# Side-chain changes in a minibinder against an Azospirillum response regulator

The target is a response regulator from Azospirillum, or possibly one domain of it. The binding site spans two helices and their neighbouring loops.

Target sequence: MLDDTSDDGLRDGQARVLLVDDDPDYLHMLALAFERAGYAVHRAPNGLEAQEVLRCMTVDLVVTDILMPESDGYELIMRLRRMSDPPPVIALSGGSDRLRMPLPQLAVLLGAAAAFEKASGLTDLLAEAARLTATRNAPGGTRP

The starting minibinder has 68 residues and three helices: SYEEELAEILRPDDIRRFLEILEEYGTEENPGNAKAVLDNIKNSGLEAIKAWYAIIERVYETMLKLKQ

Here is the predicted structure of the unmutated complex.
Amino acid sequence: MLDDTSDDGLRDGQARVLLVDDDPDYLHMLALAFERAGYAVHRAPNGLEAQEVLRCMTVDLVVTDILMPESDGYELIMRLRRMSDPPPVIALSGGSDRLRMPLPQLAVLLGAAAAFEKASGLTDLLAEAARLTATRNAPGGTRP
Amino acid sequence: SYEEELAEILRPDDIRRFLEILEEYGTEENPGNAKAVLDNIKNSGLEAIKAWYAIIERVYETMLKLKQ
């Protein structure tokens, strides 16, 4: 990179991800994992701030927690679905094993491209993120 | 039918809200996901059903807001 003063810090060909979660420790862990996987990472602590980021820039993927106190991931998913060229959304469920609620299935019903439980670890999340961002950027590829 | 299955579990207003959500988002594009949600509600314990009331209401209100 010959000029590292870019406003967005994006390197050539680097996918941009927006991570949305109100748990700062989990958000930090996600950010490190996605940075290590080669993404340009942006963060938001809730759905309202996520929407503000999306007004200011285009991202290639959104990863959002579902249940957040003031603005939930379902609202973010439903709003993104209405965009003319929405980024794919992966939803994360944080605590369904005690209540056994199908939070991931509802997220996909409402428009998420995929959904995972946080307890399942990061391997499947990162694999799906790679698939979705590769499809979005491929010649002749279909945008989700 | 979904209405009959839900009537054993949910209050009437929640049934109506859920059916309207399904009509907007569910049956033509994601029928398997609608059934998965329904099956979970049917198998839920009391605490999960209370959480479902809150989720259904929040999603329904968001749906109305976005349709305006």
């Amino acid at each position: 990179m010959l000029d590292d003063t870019s406003d967005d810090g994006l390197r050539d060909g680097q996918a941009r991800v927006l991570l949305v979660d109100d748990d700062p420790d989990y958000l930090h862990m996600l950010a490190l994992a996605f940075e290590r996987a080669g993404y340009a990472v942006h963060r938001a602590p809730n759905g309202l701030e996520a929407q503000e980021v999306l007004r200011c820039m285009t991202v290639d993927l959104v990863v959002t927690d579902i249940l957040m106190p003031e603005s939930d991931g379902y609202e973010l998913i439903m709003r993104l679905r209405r965009m003319s060229d929405p980024p794919p959304v992966i939803a994360l469920s944080g605590g369904s094993d005690r209540l056994r609620m199908p939070l991931p299935q509802l997220a996909v019903l409402l428009g998420a491209a995929a959904a995972f439980e946080k307890a399942s670890g990061l391997t499947d999340l990162l694999a799906e993120a790679a698939r979705l961002t590769a499809t979005r950027n491929a010649p002749g590829g279909t945008r989700p | 039918s979904y209405e009959e299955e839900l009537a054993e579990i949910l209050r009437p207003d929640d049934i109506r809200r859920f059916l309207e959500i399904l009509e907007e988002y569910g049956t033509e594009e994601n029928p398997g996901n609608a059934k998965a949600v329904l099956d979970n509600i049917k198998n839920s314990g009391l605490e999960a059903i209370k959480a479902w009331y809150a989720i259904i209401e929040r999603v329904y209100e968001t749906m109305l807001k976005l349709k305006q």

All structures and binding outcomes here come from computed predictions, and none is measured. Each variant is made from and compared with the template, the best design so far. Changed residues always belong to the binder.

## Thr27→Ser

Thr27 lies in a loop, without lasting target contact. Variant Thr27→Ser is predicted to be affinity-enhancing and becomes the template. Serine, smaller by a methyl group, also stays off the target, so contacts do not explain the gain.

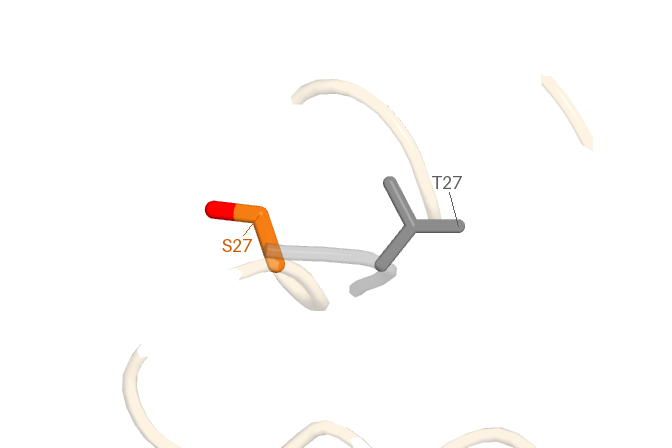
Thr27→Ser, with no target residue near enough to draw; close-ups show old side chains in gray, new ones in orange and target residues in blue. The close-ups each come from a single predicted structure, whose polar contacts are dashed; only those that persist from model to model count as bonds in the text.

## Lys67→Leu

Lys67, at the end of helix 3, has no persistent target contact. For the binder in complex with the target, Lys67→Leu is computed to reduce affinity sharply. No reliable binding arrangement emerges. A hydrophobic residue may suit this probably exposed position poorly, but the contacts offer no explanation.

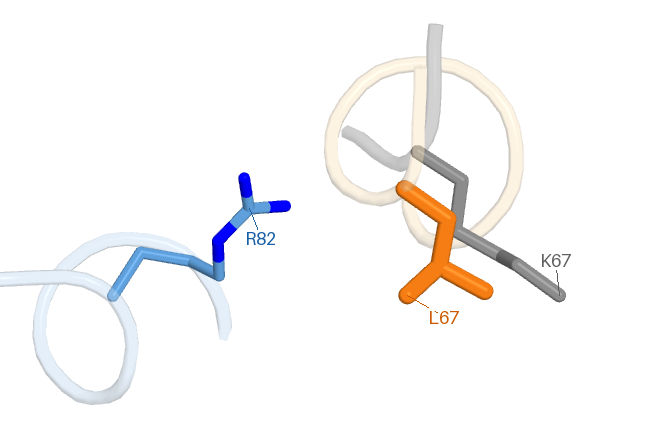
Lys67→Leu beside target Arg82.

## Ala36→Asn/Arg58→Tyr/Thr62→Val

Ala36 in helix 2 packs against target Gln105. In helix 3, Arg58 grazes target Glu70 and Ser71, while Thr62 rests on target Glu75 and Met78. There is reason to expect that this variant binds much more weakly. Its placement on the target is uncertain. Removing a positive charge and a hydroxyl beside acidic residues could be costly, though no change is isolated.

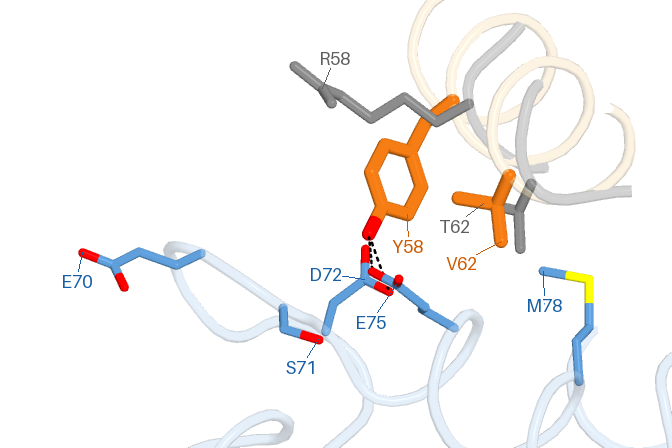
Arg58→Tyr and Thr62→Val with target Glu70, Ser71, Asp72, Glu75 and Met78.

## Asn33→Gly

Asn33 in helix 2 lies against target Val108 and Leu109. For Asn33→Gly, predicted binding goes down. Glycine keeps neither contact, and its flexibility may also loosen the helix.

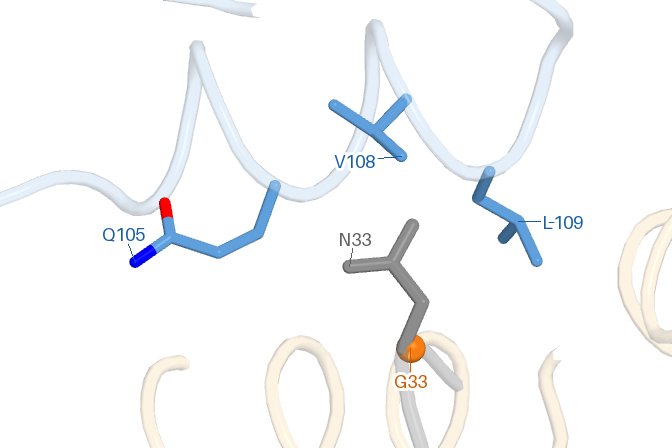
Asn33→Gly with target Gln105, Val108 and Leu109.

## Asp14→Thr/Arg17→Met/Ala48→Gly

Asp14 and Arg17 in helix 1 form no stable target contacts, and Ala48 in helix 3 brushes target Leu99 and Met101. This variant is predicted to be strongly affinity-enhancing, and all three changes join Ser27 in the template.

Thr14 and Met17 remain off the target, and Gly48 keeps the same light touch. Binder Asn33 gains target Gln105 and loses Leu109, while binder Trp52 and Ile55 lose target Leu106 and Met101, respectively. These shifts do not explain so large a gain, and no single change can take the credit.

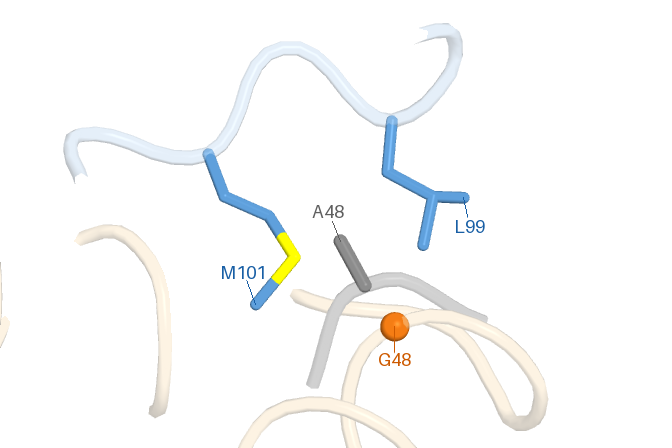
Ala48→Gly with target Leu99 and Met101.

## Gly45→Ser

Gly45 sits in the loop between helices 2 and 3, clear of the target. In the modelled complex, Gly45→Ser greatly reduces affinity. Serine makes no contact either, but helix 2 rearranges its contacts: binder Val37 loses target Gln105, while binder Asn40 gains a hydrogen bond to the backbone of target Arg100. The turn may need backbone angles that glycine adopts most easily.

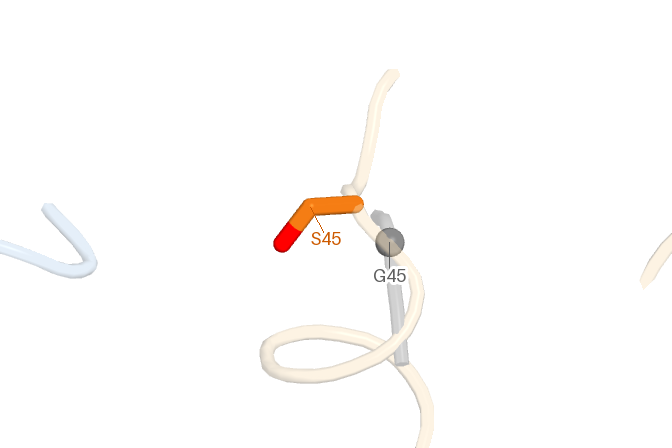
Gly45→Ser, with no target residue near enough to draw.

## Leu66→Arg

Leu66, late in helix 3, packs against target Met78, Arg79 and Arg82, with a backbone hydrogen bond to Arg82. Leu66→Arg is expected to make binding far weaker. The binder finds no dependable position on the target. Arginine would bring positive charge beside two target arginines and probably spoil the nonpolar packing.

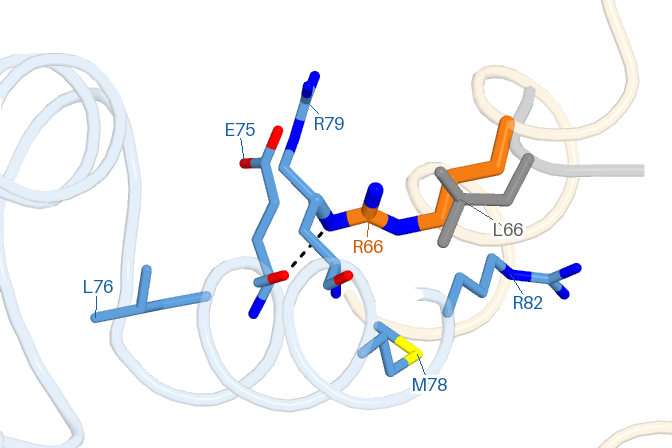
Leu66→Arg with target Glu75, Leu76, Met78, Arg79 and Arg82.

## Gly48→Leu/Trp52→Ile/Leu66→Gln

Along helix 3, Gly48 skims target Leu99 and Met101, Trp52 covers target Met101 and Pro102, and Leu66 meets target Met78, Arg79 and Arg82. With these changes, computed binding drops steeply. The complex cannot be modelled with confidence. Crowding at 48, loss of the broad ring at 52 and polarity at 66 are all possible causes.

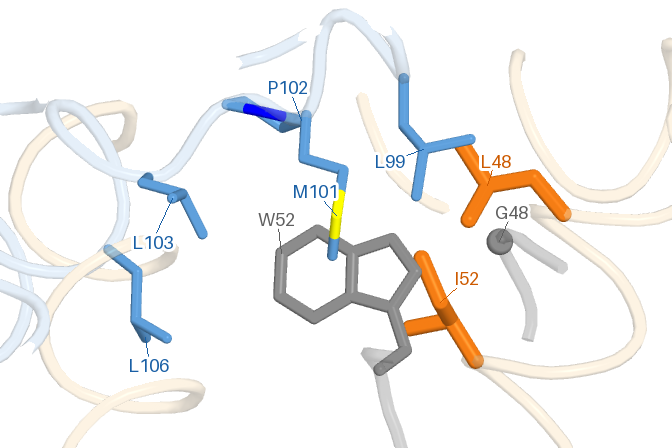
Trp52→Ile and Gly48→Leu, overlaid on the template's pose, with target Leu99, Met101, Pro102, Leu103 and Leu106.

## Phe18→Val

Phe18 in helix 1 packs against target Leu109. Variant Phe18→Val is predicted to be strongly affinity-lowering. Valine loses that contact, and binder Asn33 and Val37 lose target Gln105 and Leu106, respectively. The shorter side chain probably leaves a gap in this hydrophobic cluster.

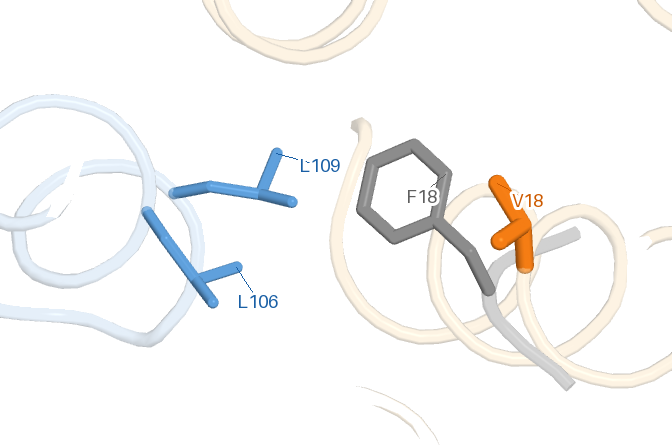
Phe18→Val with target Leu106 and Leu109.

## Asn40→Thr/Gly48→Glu/Ala51→Glu

Asn40 in helix 2 rests on target Pro102. In helix 3, Gly48 lightly touches target Leu99 and Met101, and Ala51 packs against that methionine. For the complex, this combination is computed to reduce affinity severely. No trustworthy pose results. Two carboxylates would be costly to bury against this hydrophobic loop, although Thr40 may contribute too.

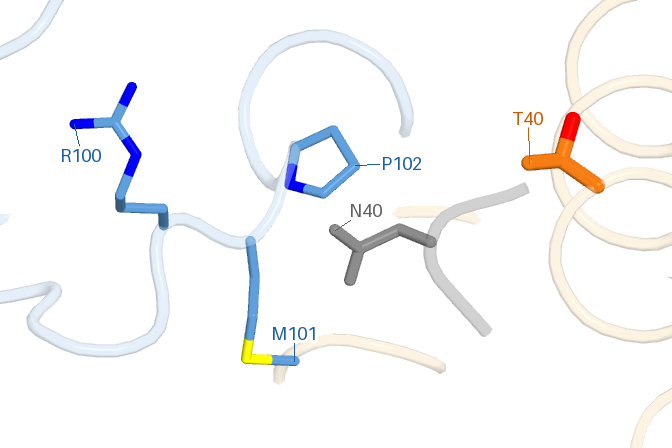
Asn40→Thr, overlaid on the template's pose, with target Arg100, Met101 and Pro102.

## Phe18→Tyr

This change adds a hydroxyl to the ring that contacts target Leu109. There is reason to expect much weaker binding from Phe18→Tyr. Tyrosine only grazes Leu109, and gains elsewhere, including binder Trp52 against target Leu106, do not compensate. Together with valine, this suggests that the position needs both the reach and the nonpolar tip of phenylalanine.

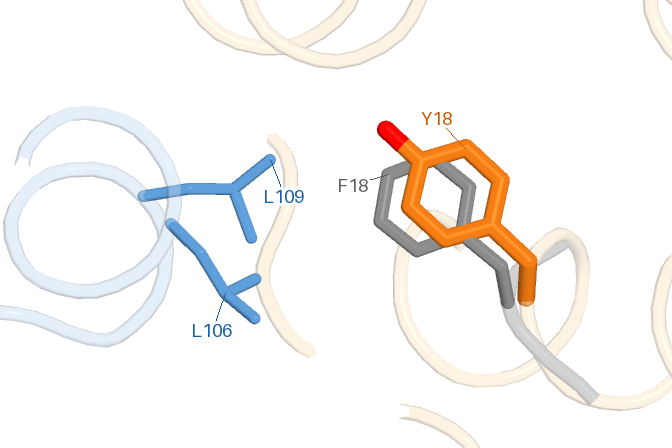
Phe18→Tyr with target Leu106 and Leu109.

## Leu66→Phe

An aromatic ring replaces the leucine lying against target Met78, Arg79 and Arg82. For Leu66→Phe, modelled binding falls a long way. The binder's placement becomes unreliable. Hydrophobicity alone appears insufficient, perhaps because the ring is too bulky for this spot.

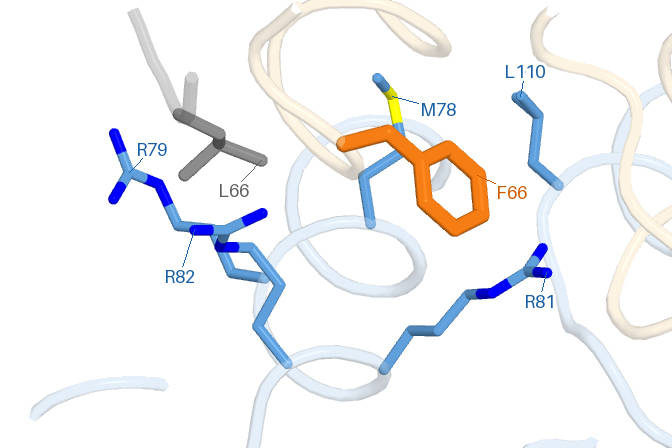
Leu66→Phe, overlaid on the template's pose, with target Met78, Arg79, Arg81, Arg82 and Leu110.

## Gly48→Met/Ala51→Phe/Trp52→Tyr

All three original residues face target Met101 from helix 3, with Gly48 also brushing target Leu99 and Trp52 covering target Pro102. The variant is predicted to be markedly affinity-lowering. It yields no convincing bound structure. Enlarging two small residues may hold the helix away from the loop, but that effect cannot be separated from losing tryptophan.

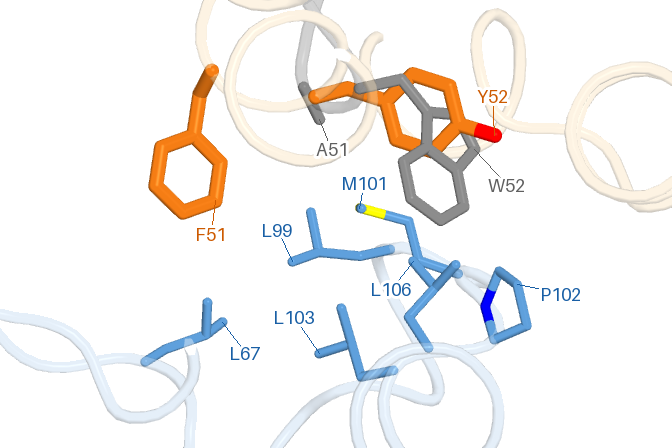
Trp52→Tyr and Ala51→Phe with target Leu67, Leu99, Met101, Pro102, Leu103 and Leu106.

## Leu66→Ile

An isomer replaces the leucine that packs on target Met78, Arg79 and Arg82. In the computed complex, Leu66→Ile reduces affinity greatly. Isoleucine retains all three neighbours but lacks the backbone hydrogen bond to Arg82, and binder Ile55 loses target Tyr74. Branching next to the backbone may shift the helix. Taken with the other replacements, this points to a need for leucine's particular shape.

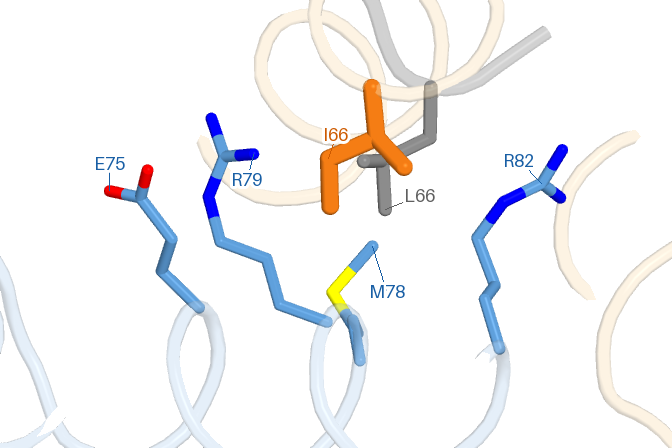
Leu66→Ile with target Glu75, Met78, Arg79 and Arg82.

## Leu22→Asn/Ala51→Gly/Met63→Val

Leu22 in helix 1 packs against target Leu109. In helix 3, Ala51 contacts target Met101 and Met63 grazes target Met78. These changes are expected to make binding much weaker. Asn22 and Gly51 keep only faint contact with their partners, and Val63 still skims Met78. Thinner packing or a less stable helix 3 could be responsible.

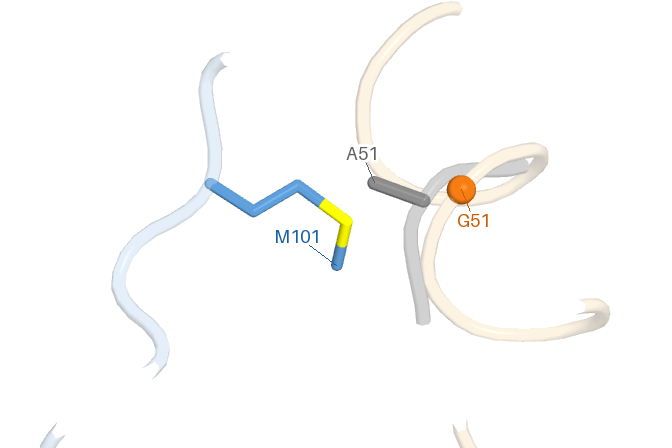
Ala51→Gly with target Met101, the template binder overlaid on the variant's pose.

## Tyr25→Phe/Ala34→Ser/Ile55→Asn

Tyr25 in helix 1 lies against target Met78, Arg81 and Leu110. Ala34 in helix 2 brushes target Leu109, and Ile55 in helix 3 packs on target Leu67 and Tyr74. Predicted binding goes down sharply for this variant.

Phe25 keeps its neighbours and adds target Leu109, while Ser34 loses contact. Asn55 hydrogen-bonds to target Tyr74 and trades target Leu67 for Leu103. The new bond may not repay burying an amide among hydrophobic residues, though the other changes could share the blame.

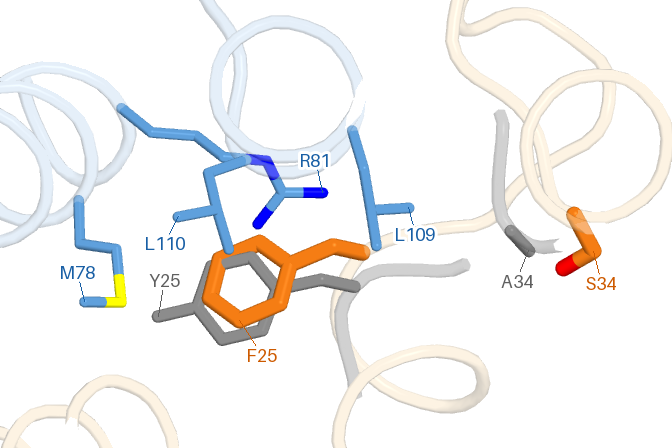
Tyr25→Phe and Ala34→Ser with target Met78, Arg81, Leu109 and Leu110.

## Leu22→Lys

Here the helix 1 leucine that contacts target Leu109 changes alone. Variant Leu22→Lys is predicted to leave affinity about the same, and the template is retained. Lysine gives up the contact, while binder Arg58 gains a hydrogen bond to the backbone of target Glu70. Leu22's contact therefore seems dispensable, and its weakening is unlikely by itself to explain the earlier Asn22 combination.

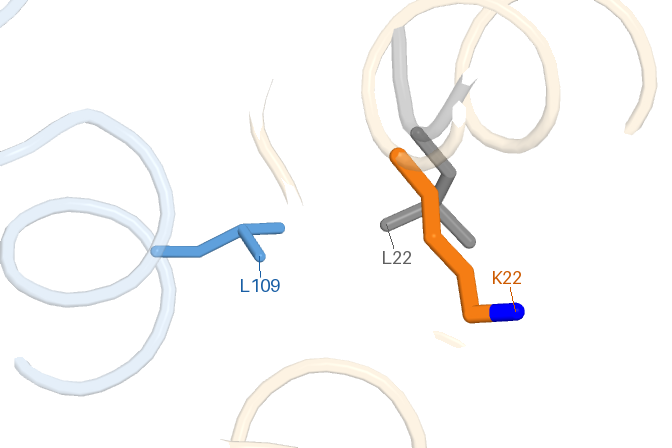
Leu22→Lys with target Leu109.

## The best design and what the target favors

The best design carries Asp14→Thr/Arg17→Met/Thr27→Ser/Ala48→Gly. It has a confidently modelled interface and is predicted to bind far better than the starting design.

Its sequence is: SYEEELAEILRPDTIRMFLEILEEYGSEENPGNAKAVLDNIKNSGLEGIKAWYAIIERVYETMLKLKQ

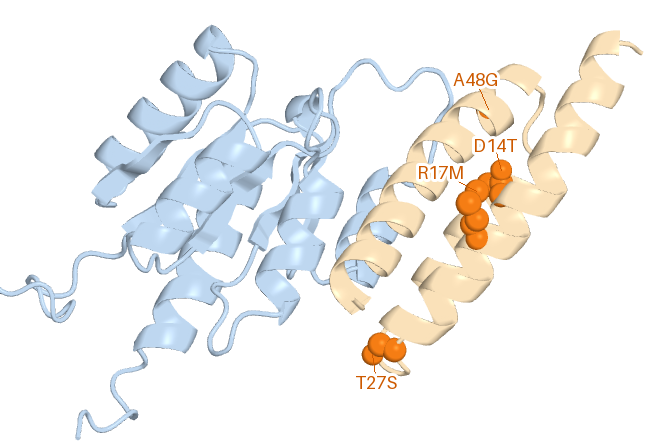
The final complex, with the target in pale blue, the binder in pale orange and side chains that differ from the start as orange spheres.

The predictions favor closely fitted, largely nonpolar packing. Single changes give the clearest support for binder Phe18 against target Leu109, and for binder Leu66 against target Met78, Arg79 and Arg82. They also favor keeping the side chain of Asn33, glycine in the turn at 45 and lysine at 67, whereas position 22 tolerates lysine.

The remaining guidance rests on modelled contacts and combined changes. The target's Leu99–Pro102 loop appears to suit small binder residues at 48 and 51, the broad ring of Trp52, and Asn40. Binder Tyr25, Ile55 and Val59 together cover target Leu67, Tyr74, Met78 and Leu110, while binder Val37 meets target Leu106. At the acidic edge, binder Arg58 forms a salt bridge with target Asp72, and binder Thr62 rests on target Glu75.

The predictions argue against shortening Phe18 or adding a hydroxyl to it, and against positive charge, a ring or branching next to the backbone at 66. More tentatively, they disfavor bulky or acidic residues at 48 and 51 and a polar residue at 55.